The binder covers a largely helical surface of acylphosphatase, where leucine and methionine side chains lie among charged and polar ones, with a strand along one edge. The effects described here come from a structural model, so structures and outcomes alike are plausible predictions that have not been measured.

Target sequence: MCAGSQQPDSSAEAVCLRAIFQGRVQGVGFRYRTSKLASQYPIAGYVKNLSDGTVELVAQAGSKSILDQFFDDMMLMFATNVTDVSIQKSSPDPSCSQFEIKR

Starting nanobody: QWQLVESGGGLVQAGGSLRLSCTASGFILSDFAHGWYRQTAGNEREWVAFIGLSGNTLYADSVEGRFTISRDNAKNTVYLQMNSLKPEDTAVYYCAAANRRRRGGPPERYWGQGTPVTVSS

The predicted pose of the binder on its target:
Amino acid sequence: MCAGSQQPDSSAEAVCLRAIFQGRVQGVGFRYRTSKLASQYPIAGYVKNLSDGTVELVAQAGSKSILDQFFDDMMLMFATNVTDVSIQKSSPDPSCSQFEIKR
Amino acid sequence: QWQLVESGGGLVQAGGSLRLSCTASGFILSDFAHGWYRQTAGNEREWVAFIGLSGNTLYADSVEGRFTISRDNAKNTVYLQMNSLKPEDTAVYYCAAANRRRRGGPPERYWGQGTPVTVSS
């Protein structure tokens, strides 16, 4: 759950991506390392284990370039863990202002 | 044809230092994020360090403060400086490169052949 403001964020070019990661991605420190990497970027959102053994990542930023760099880093960091990833555009949540690990 | 070649591994006593090198050929190193992994027998490869396209770095908790990843674009080479080595750092070390394909599709990932490091007590 993102901590949000009481007012909509008026960021004009915010983008949000939702990714589902498959592979050996639960029980391997995936969420922790994702959170550490996200702290190096101006990204809000969350990373969460799903009941089917995958990991959901929702990441939003002020530009697509920031998210592209973040996802490139993710693919290197988890090169032995991730066997597939699906990425789709999602609507930014203006109330979401930080990155968190969800349970 | 692209290639990543690791070098600099060997035998070192605990507390010592080694510098690993990973030289890329057939592609421009600055177009990729890079990292180091390590593997002990019977185990999965373990992430150690990475350096991103923007030069940002991140380390596994077990090596933070002791290992430093860096990049020399003129030599098309990534380095891992390993200080204060411990017997638990004994492994085969692999260099990796990755980027996200610009127009979609699966990300590109490339591996070197590995360089063994043994840290004796």

Numbering is sequential along each chain and follows no antibody scheme. The starting nanobody gathers A33, Y37, W47, F50 and A98 around the target's L76 and M77. It serves as the first reference, the running best from which each candidate is made and against which it is judged.

The first candidate, L58S with A98F, is a far poorer predicted binder. In the reference, L58 of CDR2 rests against the target's K36, L37 and M77, and A98 of CDR3 against its L76. The candidate cannot be placed reliably, so lost hydrophobic surface at 58 and crowding at 98 are only possible causes.

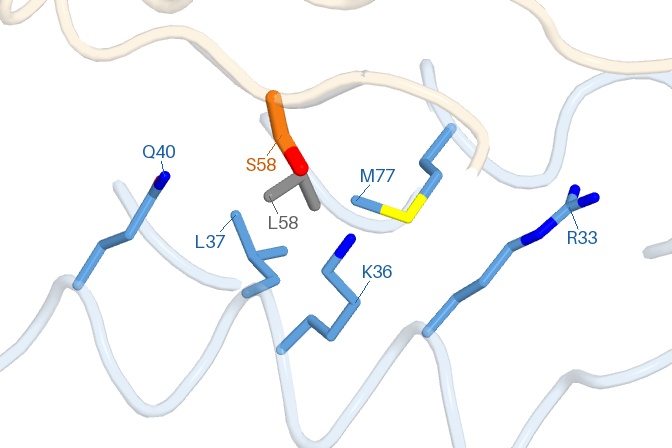
L58S is overlaid on the reference pose near target K36, L37 and M77, with the old side chain gray, the new one orange and target residues blue. In every panel, a dashed line is a polar contact in that particular model; a bond that most other predictions lack is treated as absent in the text.

G35D with A98R is predicted to impair binding severely. Both original residues, G35 in CDR1 and A98, are small and lie by the target's L76. No dependable pose emerges, though larger, charged groups would plausibly be hard to accommodate beside a leucine.

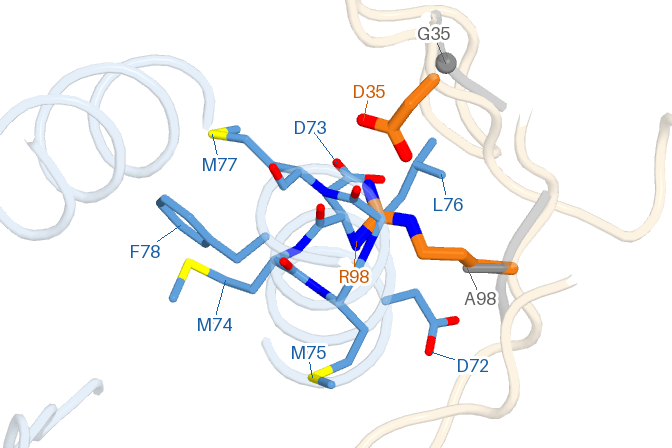
A98R and G35D are overlaid on the reference pose beside target residues D72 to F78.

R102L with R109V, both in CDR3, is predicted to improve binding and becomes the reference. Position 102 has no persistent target contact before or after. V109 gives up the arginine's hydrogen bonds to the backbone of target A79 and V82 but still rests on A79. Meanwhile, the binder's G105 gains a backbone-to-backbone hydrogen bond with target V85, and its P107 meets target V82. The loop may settle better along the strand, although neither edit can be credited alone.

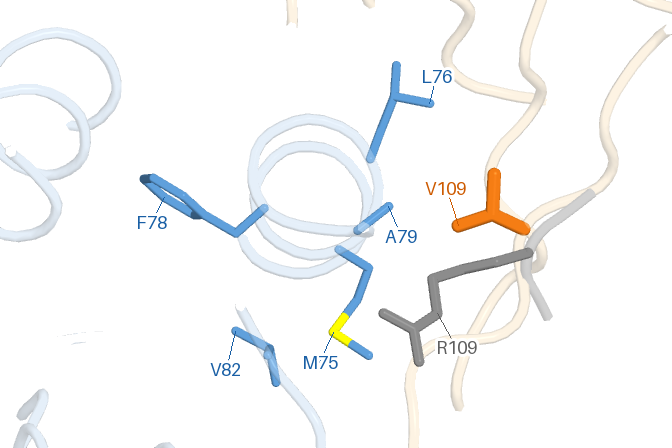
R109V is shown near target A79 and V82.

N99Y leaves predicted binding about the same and is not kept. Neither side chain at this CDR3 position engages the target steadily, which may explain why the ring adds nothing.

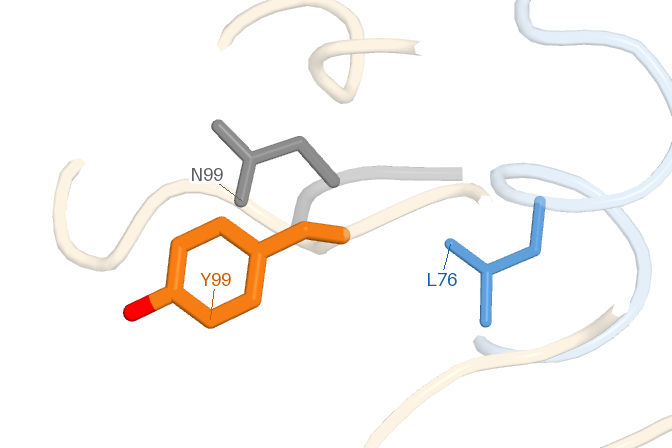
N99Y is shown near target L76, with the old binder overlaid on the new pose.

H34V, in CDR1, gives a far better predicted binder and is carried forward. Histidine and valine alike only graze the target's L76, but contacts appear elsewhere: binder A33 meets target D72, binder R101 meets target D68, and binder N56 hydrogen-bonds to target Y41. The benefit therefore seems indirect. Valine, which suits strands and hydrophobic interiors, may position the neighbouring loops better.

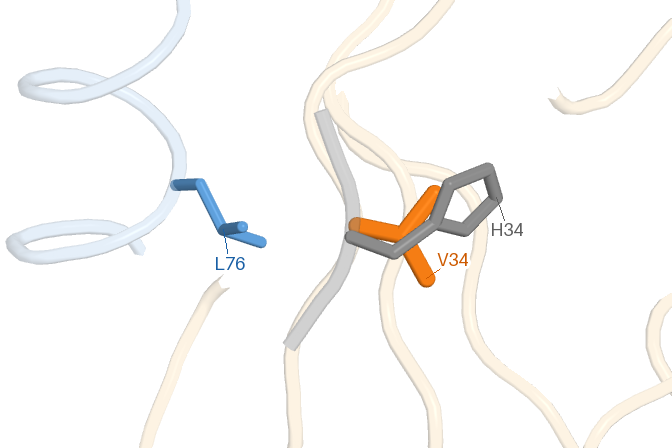
H34V is shown with target L76.

A98W with G104Y is predicted to impair binding greatly. The tryptophan extends beyond target L76 to D72 and M75, and the tyrosine lies against target I87, which the CDR3 glycine scarcely reached. However, the binder's A33 and R101 lose their contacts with target D72, and R101 also leaves D68. The added bulk may win local contacts by displacing its neighbours.

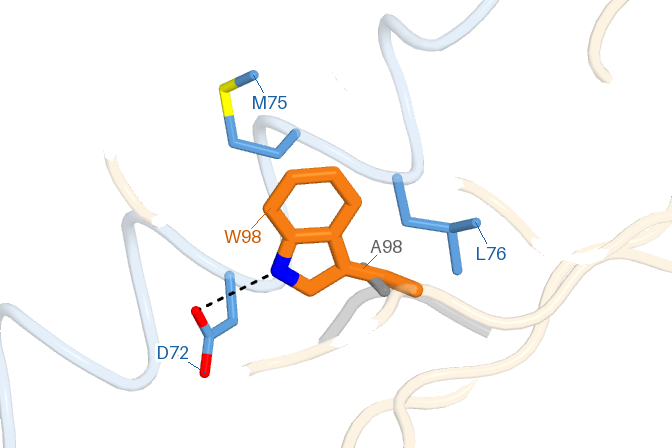
A98W is shown against target D72, M75 and L76.

L102I with P106L, both in CDR3, is a poorer predicted binder. In the current reference, L102 nestles among target L17, K64, L67, D68 and F71, whereas isoleucine finds no lasting contact. L106 gains packing against target V82 and T83, and binder R100 forms a salt bridge with target D72, but the binder's A33 and R101 again lose contacts. These losses apparently outweigh the gains.

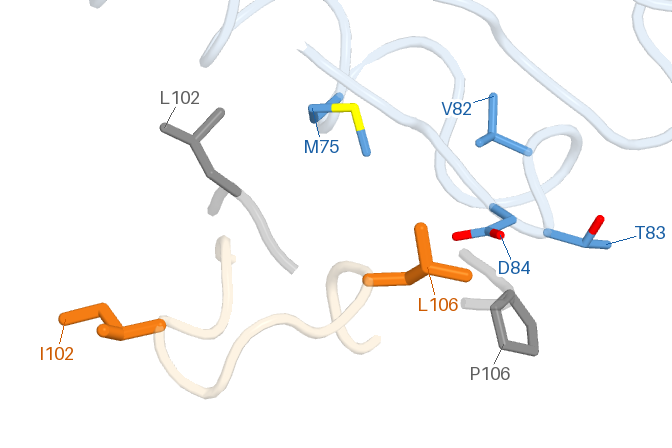
L102I and P106L are shown with target M75, V82, T83 and D84, the old binder overlaid on the new pose.

G35V is predicted to impair binding sharply. Valine, like glycine, only brushes the target's L76. Despite some new contacts elsewhere, the binder's Y37 loses its hydrogen bonds to the backbone of target L76 and M77, suggesting that a side chain at 35 disturbs how the framework seats on the helix.

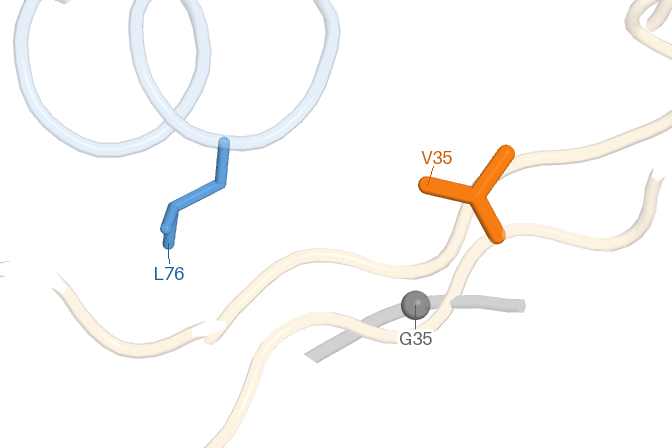
G35V is shown beside target L76.

G104N with P106Q is a better predicted binder and becomes the reference. Old and new residues alike only skim the target strand between T83 and I87. Elsewhere, binder L53 gains target D72 and binder A98 gains target M75, while the binder's L58 and R101 lose contacts. Polar side chains may suit this exposed part of CDR3, but the contacts offer no clear explanation.

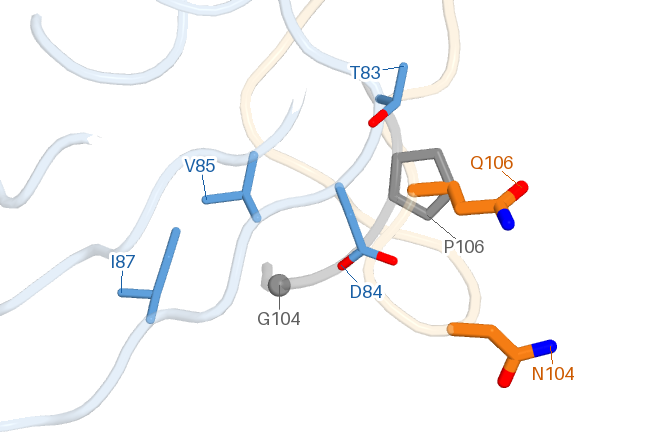
P106Q and G104N are shown along target T83, D84, V85 and I87.

L53M with T57R, both in CDR2, makes little difference to predicted binding, and the reference stands. Methionine touches target D72 more lightly than leucine does. Position 57 keeps its hydrogen bond to target Q40, which is made through the binder's backbone and so need not depend on the side chain.

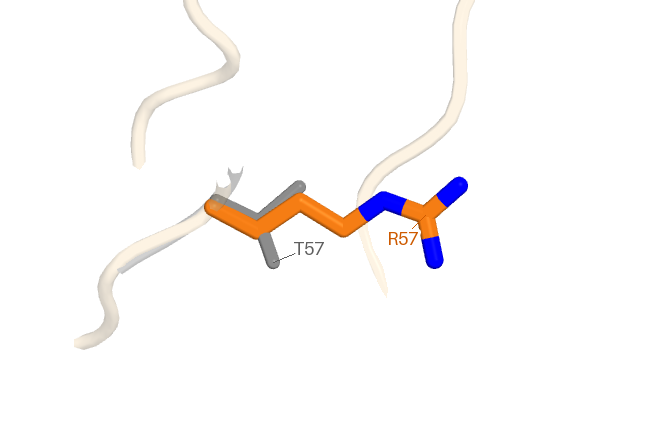
T57R is shown with no target residue close enough to be drawn.

A33L with N99R is a much poorer predicted binder. In CDR1, the alanine sits on target L76, whereas leucine lies against the acidic D72 and D73. Position 99 stays marginal. Although some contacts form elsewhere, binder F50 loses target L76 and binder Y37 loses its packing on target A79. Crowding at 33 is a reasonable inference, but N99R may contribute.

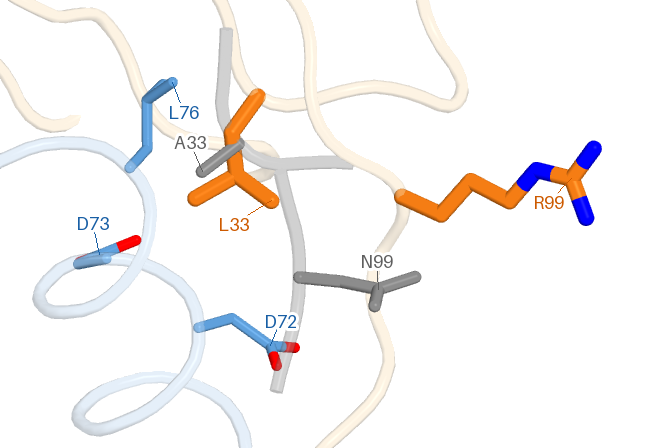
A33L and N99R are shown near target D72, D73 and L76.

G35Y with P107Y is predicted to impair binding severely. Y35 packs against target L76 and M77 and hydrogen-bonds to their backbone, while Y107 covers target M75, L76 and A79 in place of the proline's M75 and V82. The pose shifts, however, and the binder's Y37 loses its bonds to the backbone of target L76, M77 and A79. As with valine, filling position 35 seems to come at Y37's expense.

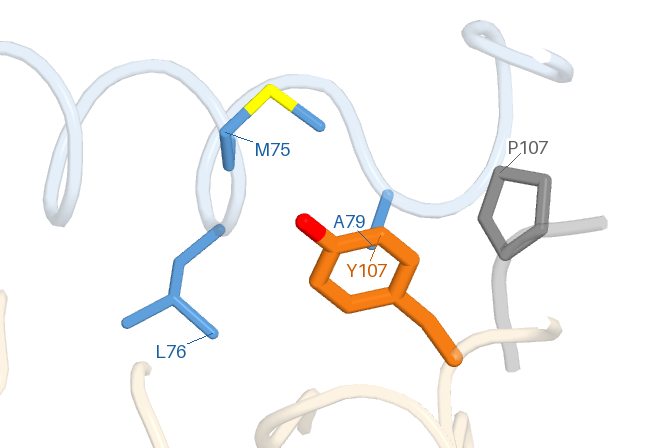
P107Y is shown by target M75, L76 and A79, with the old binder overlaid on the new pose.

L58I gives a far poorer predicted binder. Leucine lies against target K36 and L37, whereas isoleucine leaves K36 and contacts L37, Q40 and M77. Binder W47 loses target M77, and the binder's S54 and N56 lose hydrogen bonds to target Q69 and Y41, respectively. Because the two side chains match in size and are both hydrophobic, shape is the likely cause: branching nearer the backbone may unsettle CDR2.

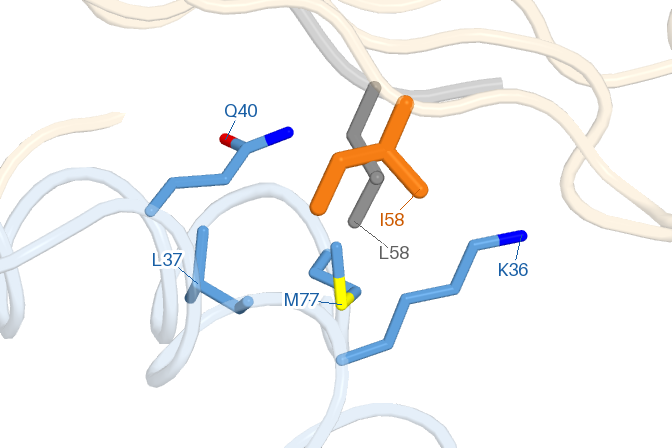
L58I is shown among target K36, L37, Q40 and M77.

N56D is predicted to impair binding. The CDR2 asparagine hydrogen-bonds to target Q40, Y41 and D73, while aspartate barely reaches Q40. The edit removes a hydrogen-bond donor and puts a negative charge near D73, which probably explains the loss of this network.

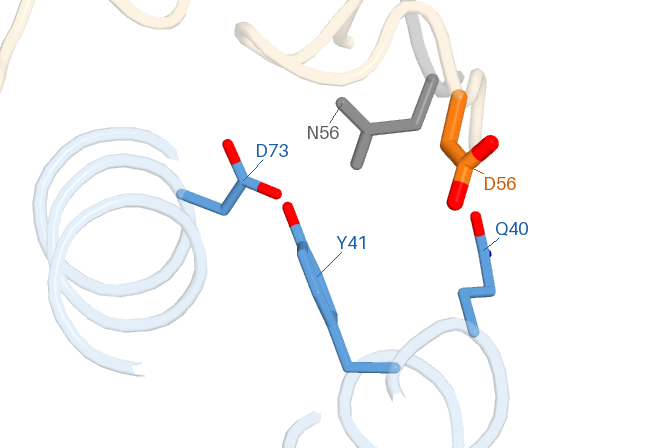
N56D is shown with target Q40, Y41 and D73.

L53I with L58K is a far poorer predicted binder. The reference's L53 rests on target D72, and its L58 on target K36 and L37, but the candidate has no trustworthy pose to compare. A lysine at 58 could be repelled by K36, although its effect cannot be separated from that of L53I.

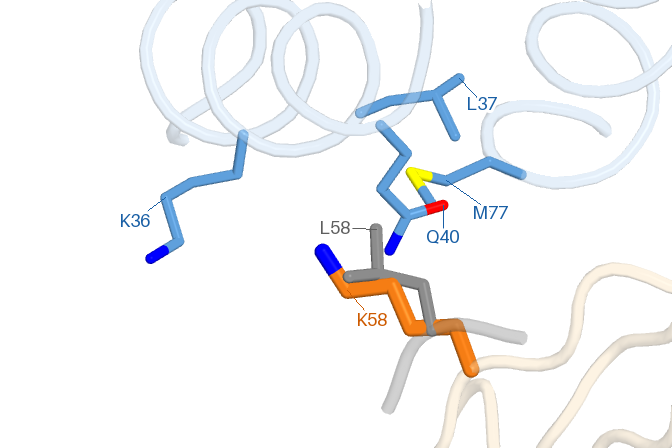
L58K is shown near target K36, L37, Q40 and M77.

A33N with L53R is predicted to impair binding greatly. N33 trades the alanine's contact with target L76 for packing on D72 and a hydrogen bond to D73. R53 forms a salt bridge with target D72, while binder R100 loses its own bridge to that residue and its packing on target F71. The new polar contacts may compete with existing ones instead of adding to them.

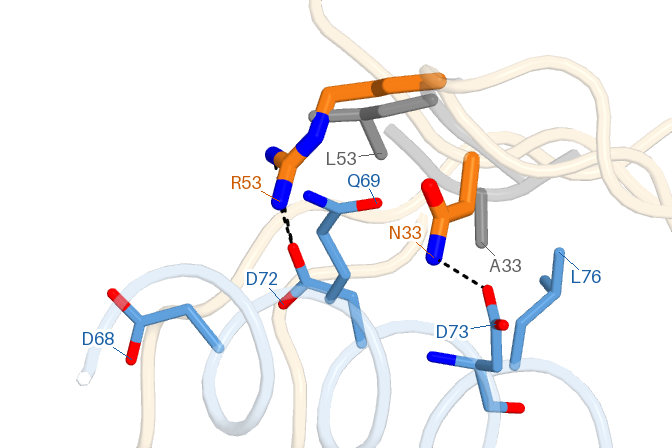
A33N and L53R are shown near target D72, D73 and L76.

L58N with Q106Y is a much poorer predicted binder. N58 hydrogen-bonds to target Q40 but abandons the leucine's packing on K36 and L37, and Y106 makes no sustained contact. The binder's L53, S54 and D61 also lose contacts. The result fits a need for leucine at 58, without excluding a cost from the tyrosine.

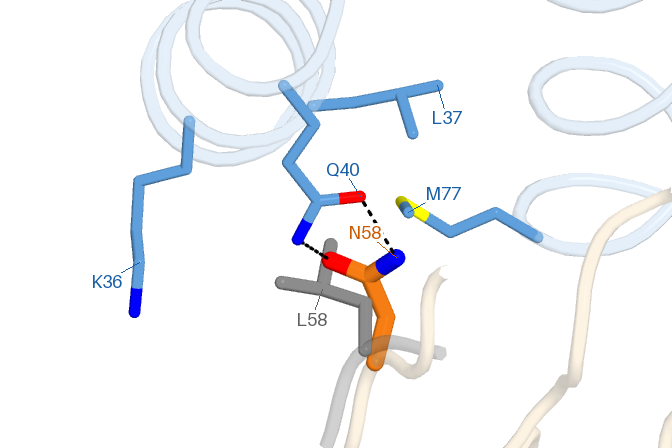
L58N is shown with target K36, L37, Q40 and M77.

The best design overall is the candidate that introduces G104N and P106Q, which also carries H34V, R102L and R109V. It is a far better predicted binder than the start, and its interface is modelled with confidence.

Final sequence: QWQLVESGGGLVQAGGSLRLSCTASGFILSDFAVGWYRQTAGNEREWVAFIGLSGNTLYADSVEGRFTISRDNAKNTVYLQMNSLKPEDTAVYYCAAANRRLRNGQPEVYWGQGTPVTVSS

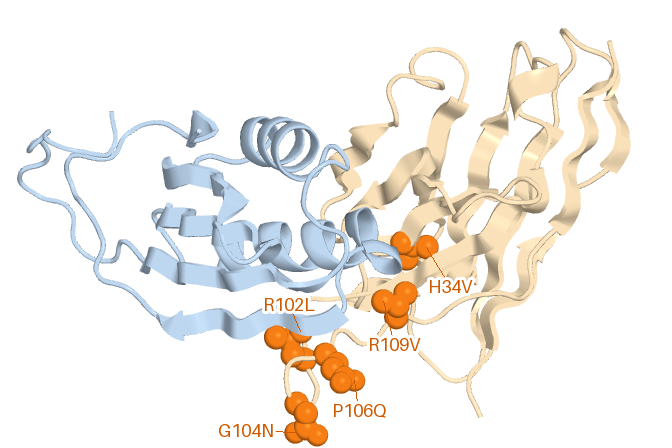
The final complex is shown with the target pale blue, the binder pale orange and the side chains that differ from the start as orange spheres.

The predictions favor a binder that fits closely around the target's M75 to T80. Aromatic residues at binder positions 37, 47, 50 and 111 carry this contact, with Y37 hydrogen-bonding to the target backbone. Beside them, the binder's A33, G35 and A98 are best kept small: every candidate that enlarges one fares far worse, although only position 35 is tested alone. In CDR2, the model prefers leucine at 58 against target K36 and L37, and asparagine at 56 among target Q40, Y41 and D73. Charge pairs border the site, joining binder E44 to target R24, binder D61 and E64 to target K36, and binder R100 to target D68 and D72.

Valine is favored at binder position 34, apparently as structural support. In CDR3, L102 with V109 and N104 with Q106 are favored as pairs, in a loop whose G105 bonds to the target strand. The changes to avoid are added bulk around target L76, a different shape or polarity at binder position 58, an acid at 56, and new contacts that displace those of the binder's Y37 or R100.